Researcher: Which surface of the target, a YebG family protein from Gammaproteobacteria, does this 92-residue minibinder cover?

Target sequence: MAVEVLYRSSRDPERLFMDKAEADRYDKMLELAESLAEVLQKAVPDLTDKQAEDVGIYMARHRDLFAKAFKSQPDVLAELNGKESA

Starting binder: SNELDRFIEEAFRLYMRIFPGADPEEVRRLNEENRDVYEEMLRLLQELDEGRISEDELLRRLEELAERYGVKLIVVPDVSKDGPGIQILIVQ

Predicted starting complex, target first:
């Protein structure tokens, strides 16, 4: 096999993936994080670009949990309070 | 300066990202020795962009090209239109 394929994130081209679906999920996470950062900075103008970005990425990484909380189960966010960062 | 030079330079940059321990002078020499291969690959990508071949046909043509020249290729598509497009590099 003389040709191999690696998929890169369009929003972060330094990230390469063997699996296209994984690259796509990562890109969609970054797209959401960007939208969140923009909205949060409008709501809290004193947020720095870095703070807005960090919060946007954090929420986007946990988007399934946040979606559940927003829809009907706010208590599920407590799971995040018990986890170590990293 | 020209489109082929830009294509080869991007292949070099991506090679060094994938293989950071590689000797840059050897990688540049590899790419220069295979300039004709890069030119054919660029033509195939232009045919893809113009809709004259499909992605499946592109990959088939690249396998034939790699076998003909005795090289190995890494094809690096991005997952959306917002990215830099498809890049291809020769790895040996």
């Amino acid at each position: 096999m003389a040709v191999e394929v690696l998929y890169r994130s369009s929003r972060d081209p330094e990230r390469l993936f063997m699996d296209k679906a994984e690259a796509d999920r990562y890109d969609k996470m970054l797209e959401l994080a960007e939208s969140l950062a923009e909205v949060l900075q409008k709501a809290v103008p004193d947020l720095t670009d870095k703070q807005a970005e960090d919060v946007g990425i954090y929420m986007a990484r946990h988007r399934d949990l946040f979606a559940k909380a927003f829809k009907s189960q706010p208590d599920v966010l407590a799971e995040l309070n018990g986890k170590e960062s990293a | 300066s020209n489109e082929l030079d830009r294509f080869i330079e991007e292949a070099f940059r991506l090679y060094m990202r994938i293989f950071p321990g590689a000797d840059p002078e050897e990688v540049r020499r590899l790419n220069e020795e295979n300039r004709d291969v890069y030119e054919e690959m660029l033509r195939l990508l232009q045919e893809l962009d113009e809709g004259r071949i499909s992605e499946d046909e592109l990959l088939r043509r690249l396998e034939e090209l790699a076998e003909r020249y005795g090289v190995k290729l890494i094809v690096v598509p991005d997952v959306s239109k917002d990215g830099p497009g498809i890049q291809i590099l020769i790895v040996q």

Modeller: It covers the target's strand from Val3 to Arg8, the flanking loops and part of a helix around Ala23 and Asp27. The binder's first strand pairs with that target strand through backbone hydrogen bonds. The structures and outcomes here are all computed predictions, not laboratory measurements. Each mutant is compared with the baseline, the best design up to that point.

Researcher: What does E50S do in the binder's second helix?

Modeller: Predicted binding is essentially unchanged, so the starting design remains the baseline. Neither glutamate nor serine makes lasting contact with the target. Contacts appear elsewhere, including a salt bridge from binder Arg17 to target Glu14, without a clear benefit.

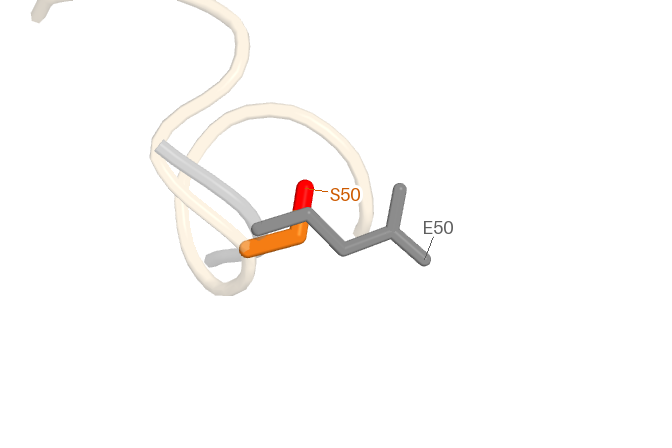
E50S, with the old side chain gray and the new one orange; target residues, blue in close-ups, are too distant to appear here. Only one of the repeated predictions is pictured each time, with dashes for its possible hydrogen bonds; the description keeps to bonds found in a majority of the models.

Researcher: And V76P/D78Q, in the first strand?

Modeller: Predicted binding is reduced. Binder Val76 originally rests against target Leu6 and Arg8, and binder Asp78 against target Ser10, but the mutant cannot be placed reliably. Proline lacks a backbone NH and may distort the strand, though the effects of the two mutations cannot be separated.

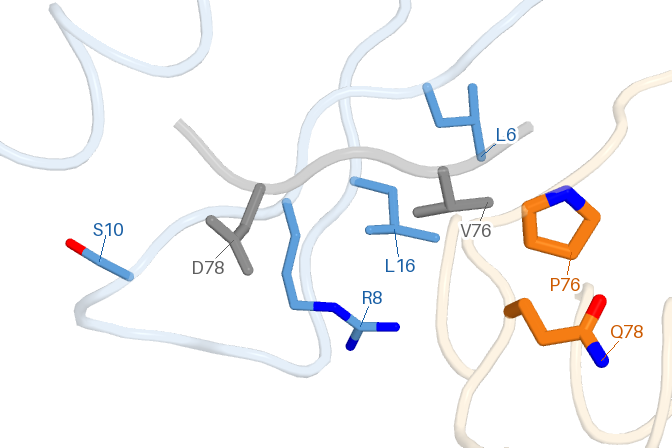
V76P/D78Q with target Leu6, Arg8, Ser10 and Leu16.

Researcher: How does L62Y/E63D fare in the third helix?

Modeller: It brings a predicted loss. In the baseline, binder Leu62 grazes target Val3, while binder Glu63 hydrogen-bonds to the backbone of target Ala2 and Val3. The mutant's bound arrangement is uncertain. Aspartate may be too short for those bonds, tyrosine too bulky for its space, or both.

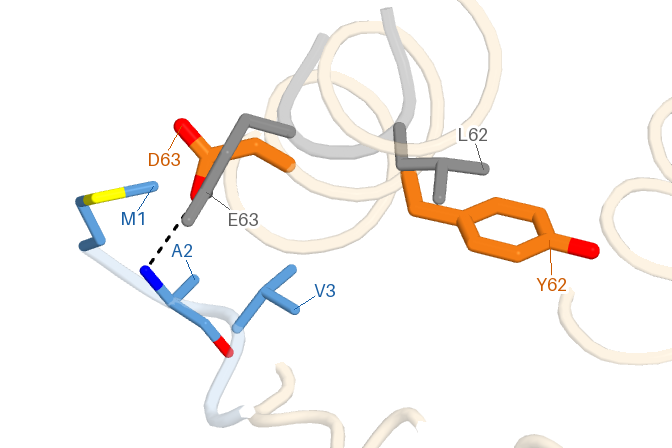
L62Y/E63D with target Met1, Ala2 and Val3.

Researcher: What about E67M, further along that helix?

Modeller: Predicted binding stays about level, and the mutation is not kept. Neither side chain engages the target consistently, so trading a charge for a nonpolar group seems to matter little here.

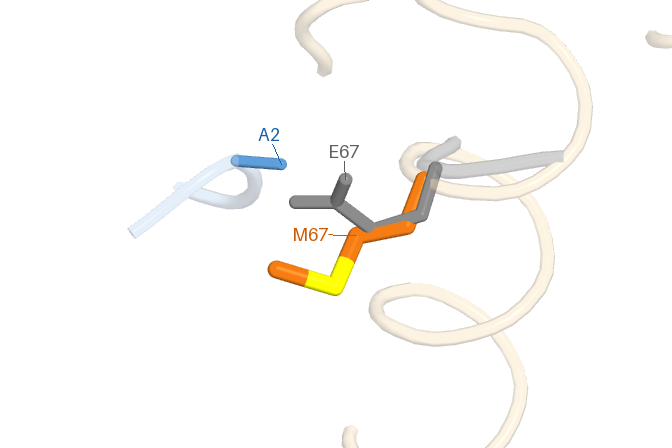
E67M with target Ala2.

Researcher: What happens with L73K, in the first strand?

Modeller: There is a large predicted loss. Binder Leu73 makes backbone hydrogen bonds with target Ala2 and Glu4 and lies against target Val3. With lysine, no dependable complex emerges. Lysine could form the same backbone bonds, so the likely problem is a charge where nonpolar packing is needed.

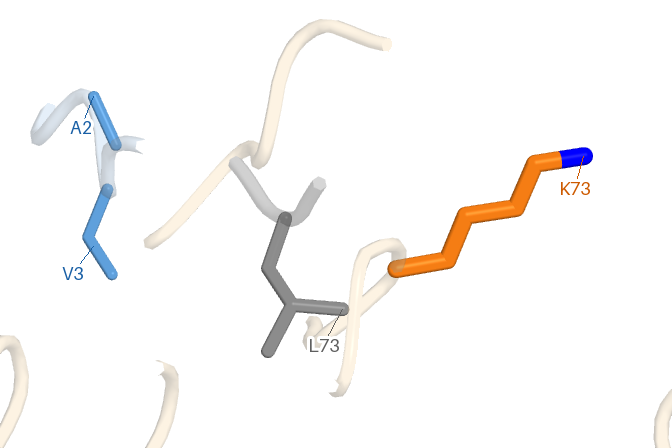
L73K with target Ala2 and Val3.

Researcher: And D78F, at the other end of that strand?

Modeller: It reduces predicted binding. Binder Asp78 sits against target Ser10, whereas the mutant has no trustworthy placement. A large aromatic ring plausibly suits this polar spot less well than a small carboxylate.

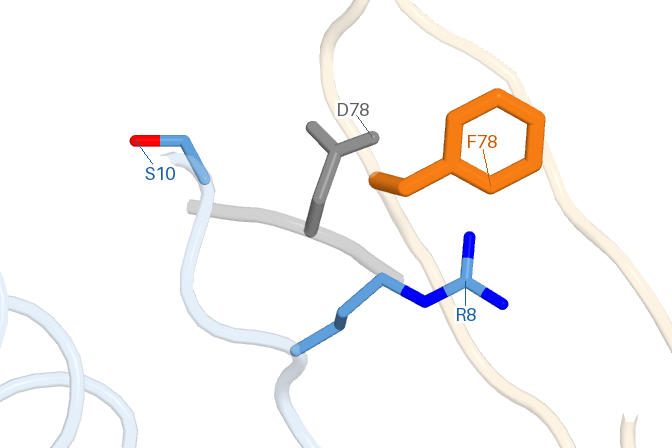
D78F with target Arg8 and Ser10.

Researcher: What does I86L do in the second strand?

Modeller: Predicted binding falls. Binder Ile86 only brushes target Arg8, and the mutant's position on the target is unresolved, so the contacts do not explain this. Isoleucine's beta-branched shape may support the binder's own sheet better.

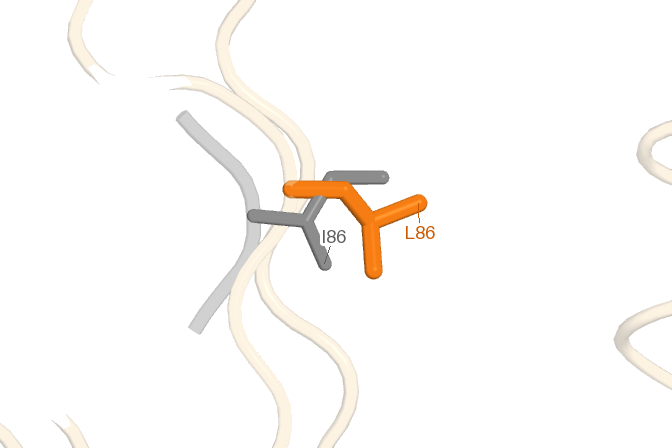
I86L, with no target residue near enough to show.

Researcher: How about L14I/L59F, in the first and third helices?

Modeller: Predicted binding is improved, and this mutant becomes the baseline. Binder Leu59 hardly reaches target Val3 and Val5, but phenylalanine settles against both. Binder Ile14 skims target Arg8, as leucine does, and now Leu16 too. Elsewhere, binder Glu10 gains a salt bridge with target Arg8, and binder Ile18 meets target Leu6. Fuller coverage of the nonpolar valines is a plausible cause, but neither mutation is tested alone.

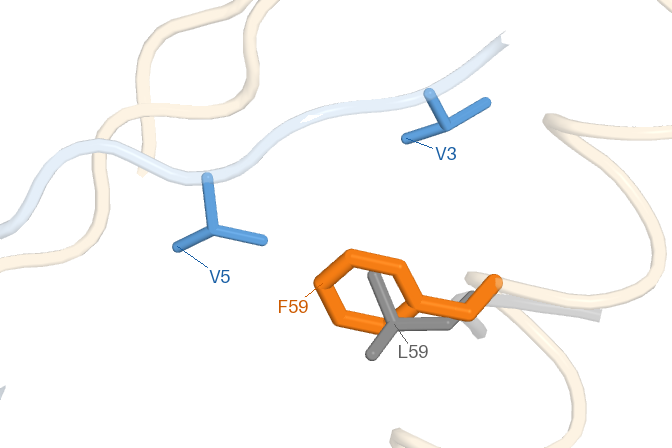
L59F with target Val3 and Val5.

Researcher: What does L62W do on that baseline?

Modeller: Predicted binding drops sharply. The light contact of binder Leu62 with target Val3 gives way to an unreliable complex. Both this and the earlier tyrosine mutant fit the idea that this part of the third helix lacks room for a large ring.

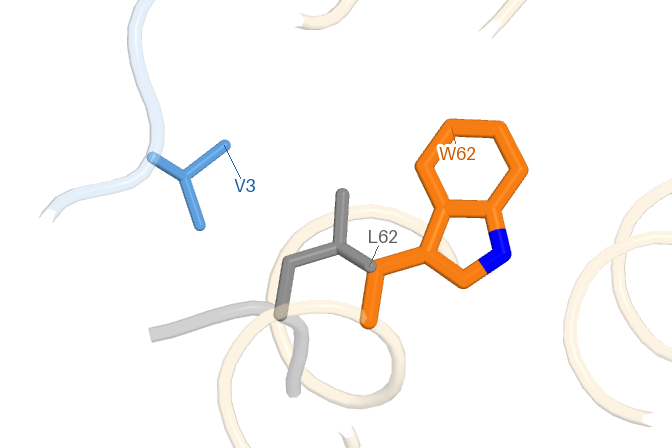
L62W with target Val3.

Researcher: And V79M, in the loop after the first strand?

Modeller: The predicted loss is large. Binder Val79 nestles against target Ala23 and Asp27 while its backbone bonds to that of target Arg8. The mutant has no convincing bound position. Methionine's longer chain may not fit against the target helix without pulling the backbone away.

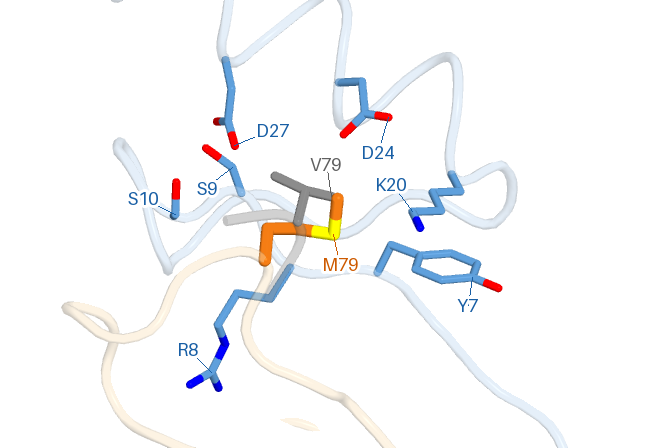
V79M with target residues including Tyr7, Arg8, Lys20, Asp24 and Asp27.

Researcher: What comes of R17I, in the first helix?

Modeller: It gives a predicted gain and joins the baseline. Arginine and isoleucine both lie against target Glu14, so the contacts offer no clear explanation. A compact nonpolar side chain may suit the surroundings, which include target Leu16, better than a long, flexible, charged one.

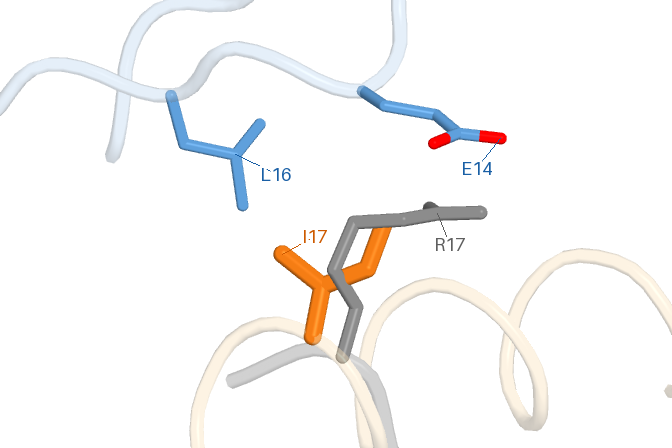
R17I with target Glu14 and Leu16.

Researcher: And I17A, at the same position?

Modeller: Predicted binding is reduced, so isoleucine stays. Alanine loses the contact with target Glu14. The backbones of binder Ser80 and Gly85 also lose hydrogen bonds to target Ser10 and Arg8, respectively, although binder Val79 picks up target Ser9. The benefit of isoleucine therefore seems to involve its bulk, beyond simply removing arginine's charge.

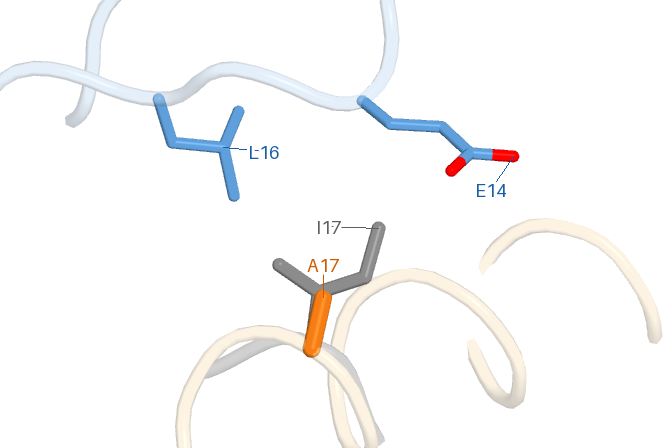
I17A with target Glu14 and Leu16.

Researcher: What does P77I do in the first strand?

Modeller: Predicted binding is greatly improved, making this the new baseline. Like proline, isoleucine contacts target Val5 and Tyr7 and bonds to the backbone of target Arg8. It also adds a backbone hydrogen bond with target Leu6. Isoleucine supplies the NH that proline lacks, which probably completes the strand pairing.

Nearby bonds rearrange as well. Binder Asp78 and Ser80 now hydrogen-bond to the backbone of target Ser10, and that binder serine also bonds to target Asp27. The bonds from the backbones of binder Ser80 and Gly85 to target Ser10 and Arg8 disappear.

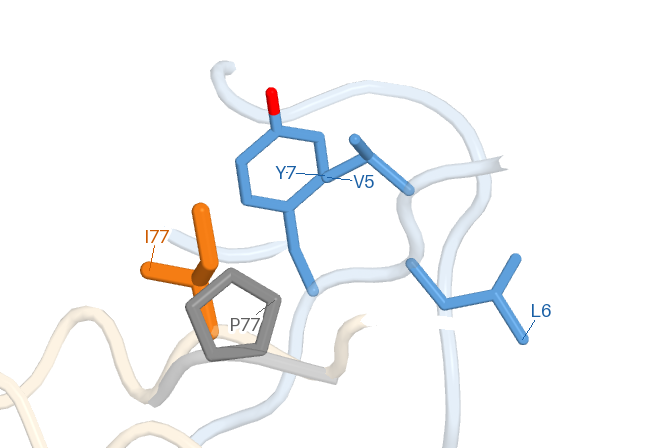
P77I with target Val5, Leu6 and Tyr7.

Researcher: How does V71K fare, in the loop before that strand?

Modeller: There is no appreciable change in predicted binding, and valine is retained. Either residue just grazes target Ala2. This peripheral position appears to accept a charge, perhaps because lysine can reach the solvent.

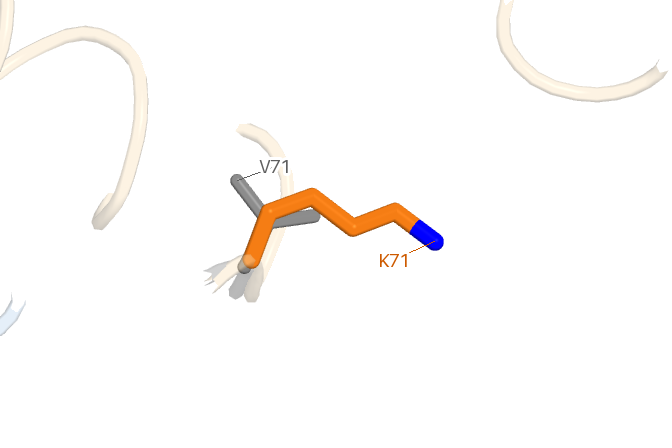
V71K, with no target residue close enough to draw.

Researcher: What about V79F?

Modeller: Predicted binding is greatly reduced. In this baseline, binder Val79 touches target Tyr7, Ala23 and Asp27 and pairs with the backbone of target Arg8. Phenylalanine instead leans on target Lys20 and Ala23, without that backbone bond. Binder Asp78 and Ser80 also lose their bonds to the backbone of target Ser10. Together with V79M, this suggests that larger side chains push the loop out of place.

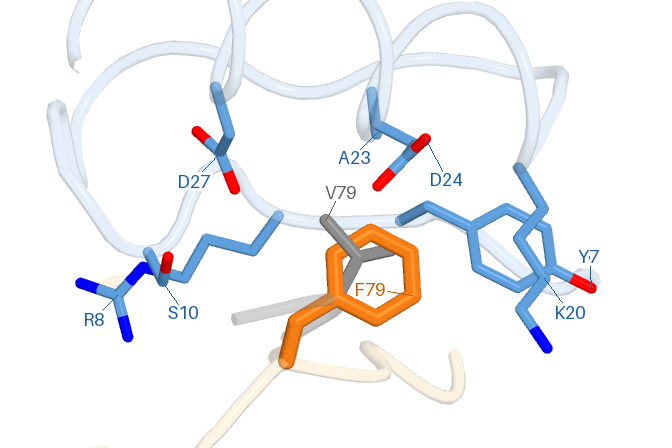
V79F with target residues including Tyr7, Lys20, Ala23 and Asp27.

Researcher: And V76H, in the first strand?

Modeller: That causes a large predicted loss. Histidine keeps valine's contact with target Arg8 and even adds a hydrogen bond to it, but binder Arg13 now lies close to that same positive residue. Charge repulsion, or the loss of a strand-favoring valine, may outweigh the new bond. The earlier proline mutant is also consistent with a need for valine's shape.

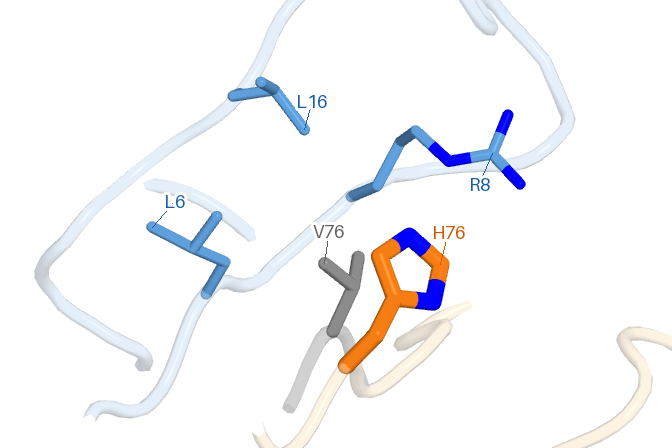
V76H with target Leu6, Arg8 and Leu16.

Researcher: What happens with L30R/D82P, in the second helix and the loop between the first two strands?

Modeller: Predicted binding declines, so the baseline stands. Neither position has a persistent target contact before or after, yet binder Asp78 and Ser80 lose their hydrogen bonds to the backbone of target Ser10. Proline may reshape the loop, or arginine may disturb the fold; this mutant cannot distinguish them.

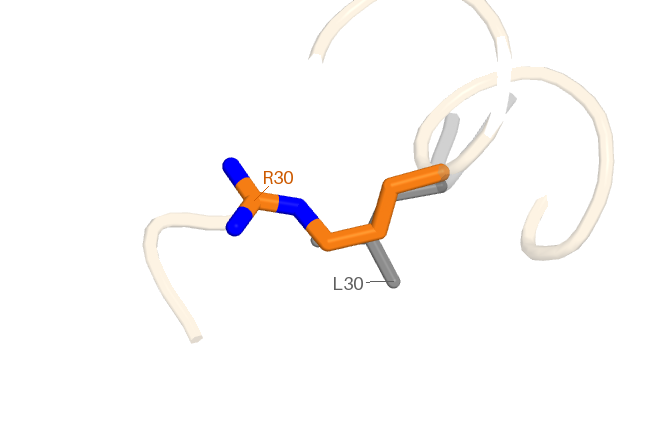
L30R, with no target residue within drawing distance.

Researcher: Which design is best overall?

Modeller: The one carrying L14I/R17I/L59F/P77I. Its predicted binding is greatly improved over the start, and its interface is modelled with confidence.

Final binder: SNELDRFIEEAFRIYMIIFPGADPEEVRRLNEENRDVYEEMLRLLQELDEGRISEDELFRRLEELAERYGVKLIVVIDVSKDGPGIQILIVQ

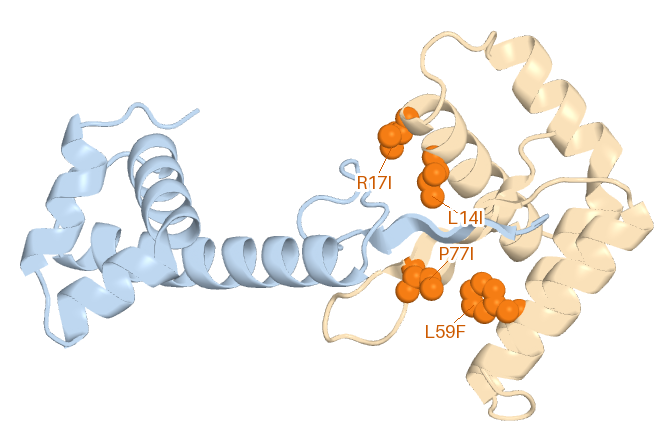
The whole final complex, with the target pale blue, the binder pale orange and side chains that differ from the start as orange spheres.

Researcher: What does this target want from a binder?

Modeller: The predictions favor continuous backbone pairing along target Ala2 to Arg8, supplied by binder Leu73, Val75, Ile77 and Val79. Binder position 73 does better with leucine than lysine, position 77 with a nonpolar residue that offers a backbone NH, and position 79 with a compact valine against the target helix.

Around that strand, they favor nonpolar cover: binder Phe59, introduced together with Ile14, over target Val3 and Val5; binder Ile17 against target Glu14; and binder Ile18 against target Leu6 and Leu16. Polar groups complete the modelled interface. Binder Glu63 bonds to the backbone of target Ala2, binder Glu10 and Asp78 form salt bridges with target Arg8, and binder Ser80 bonds to target Ser10 and Asp27.

In the binder, the predictions argue against large rings at 62 and 78, bulkier residues at 79, histidine at 76, proline at 77 and trimming 17 to alanine. They also favor keeping Ile86, where even a conservative swap with little target contact brings a predicted loss.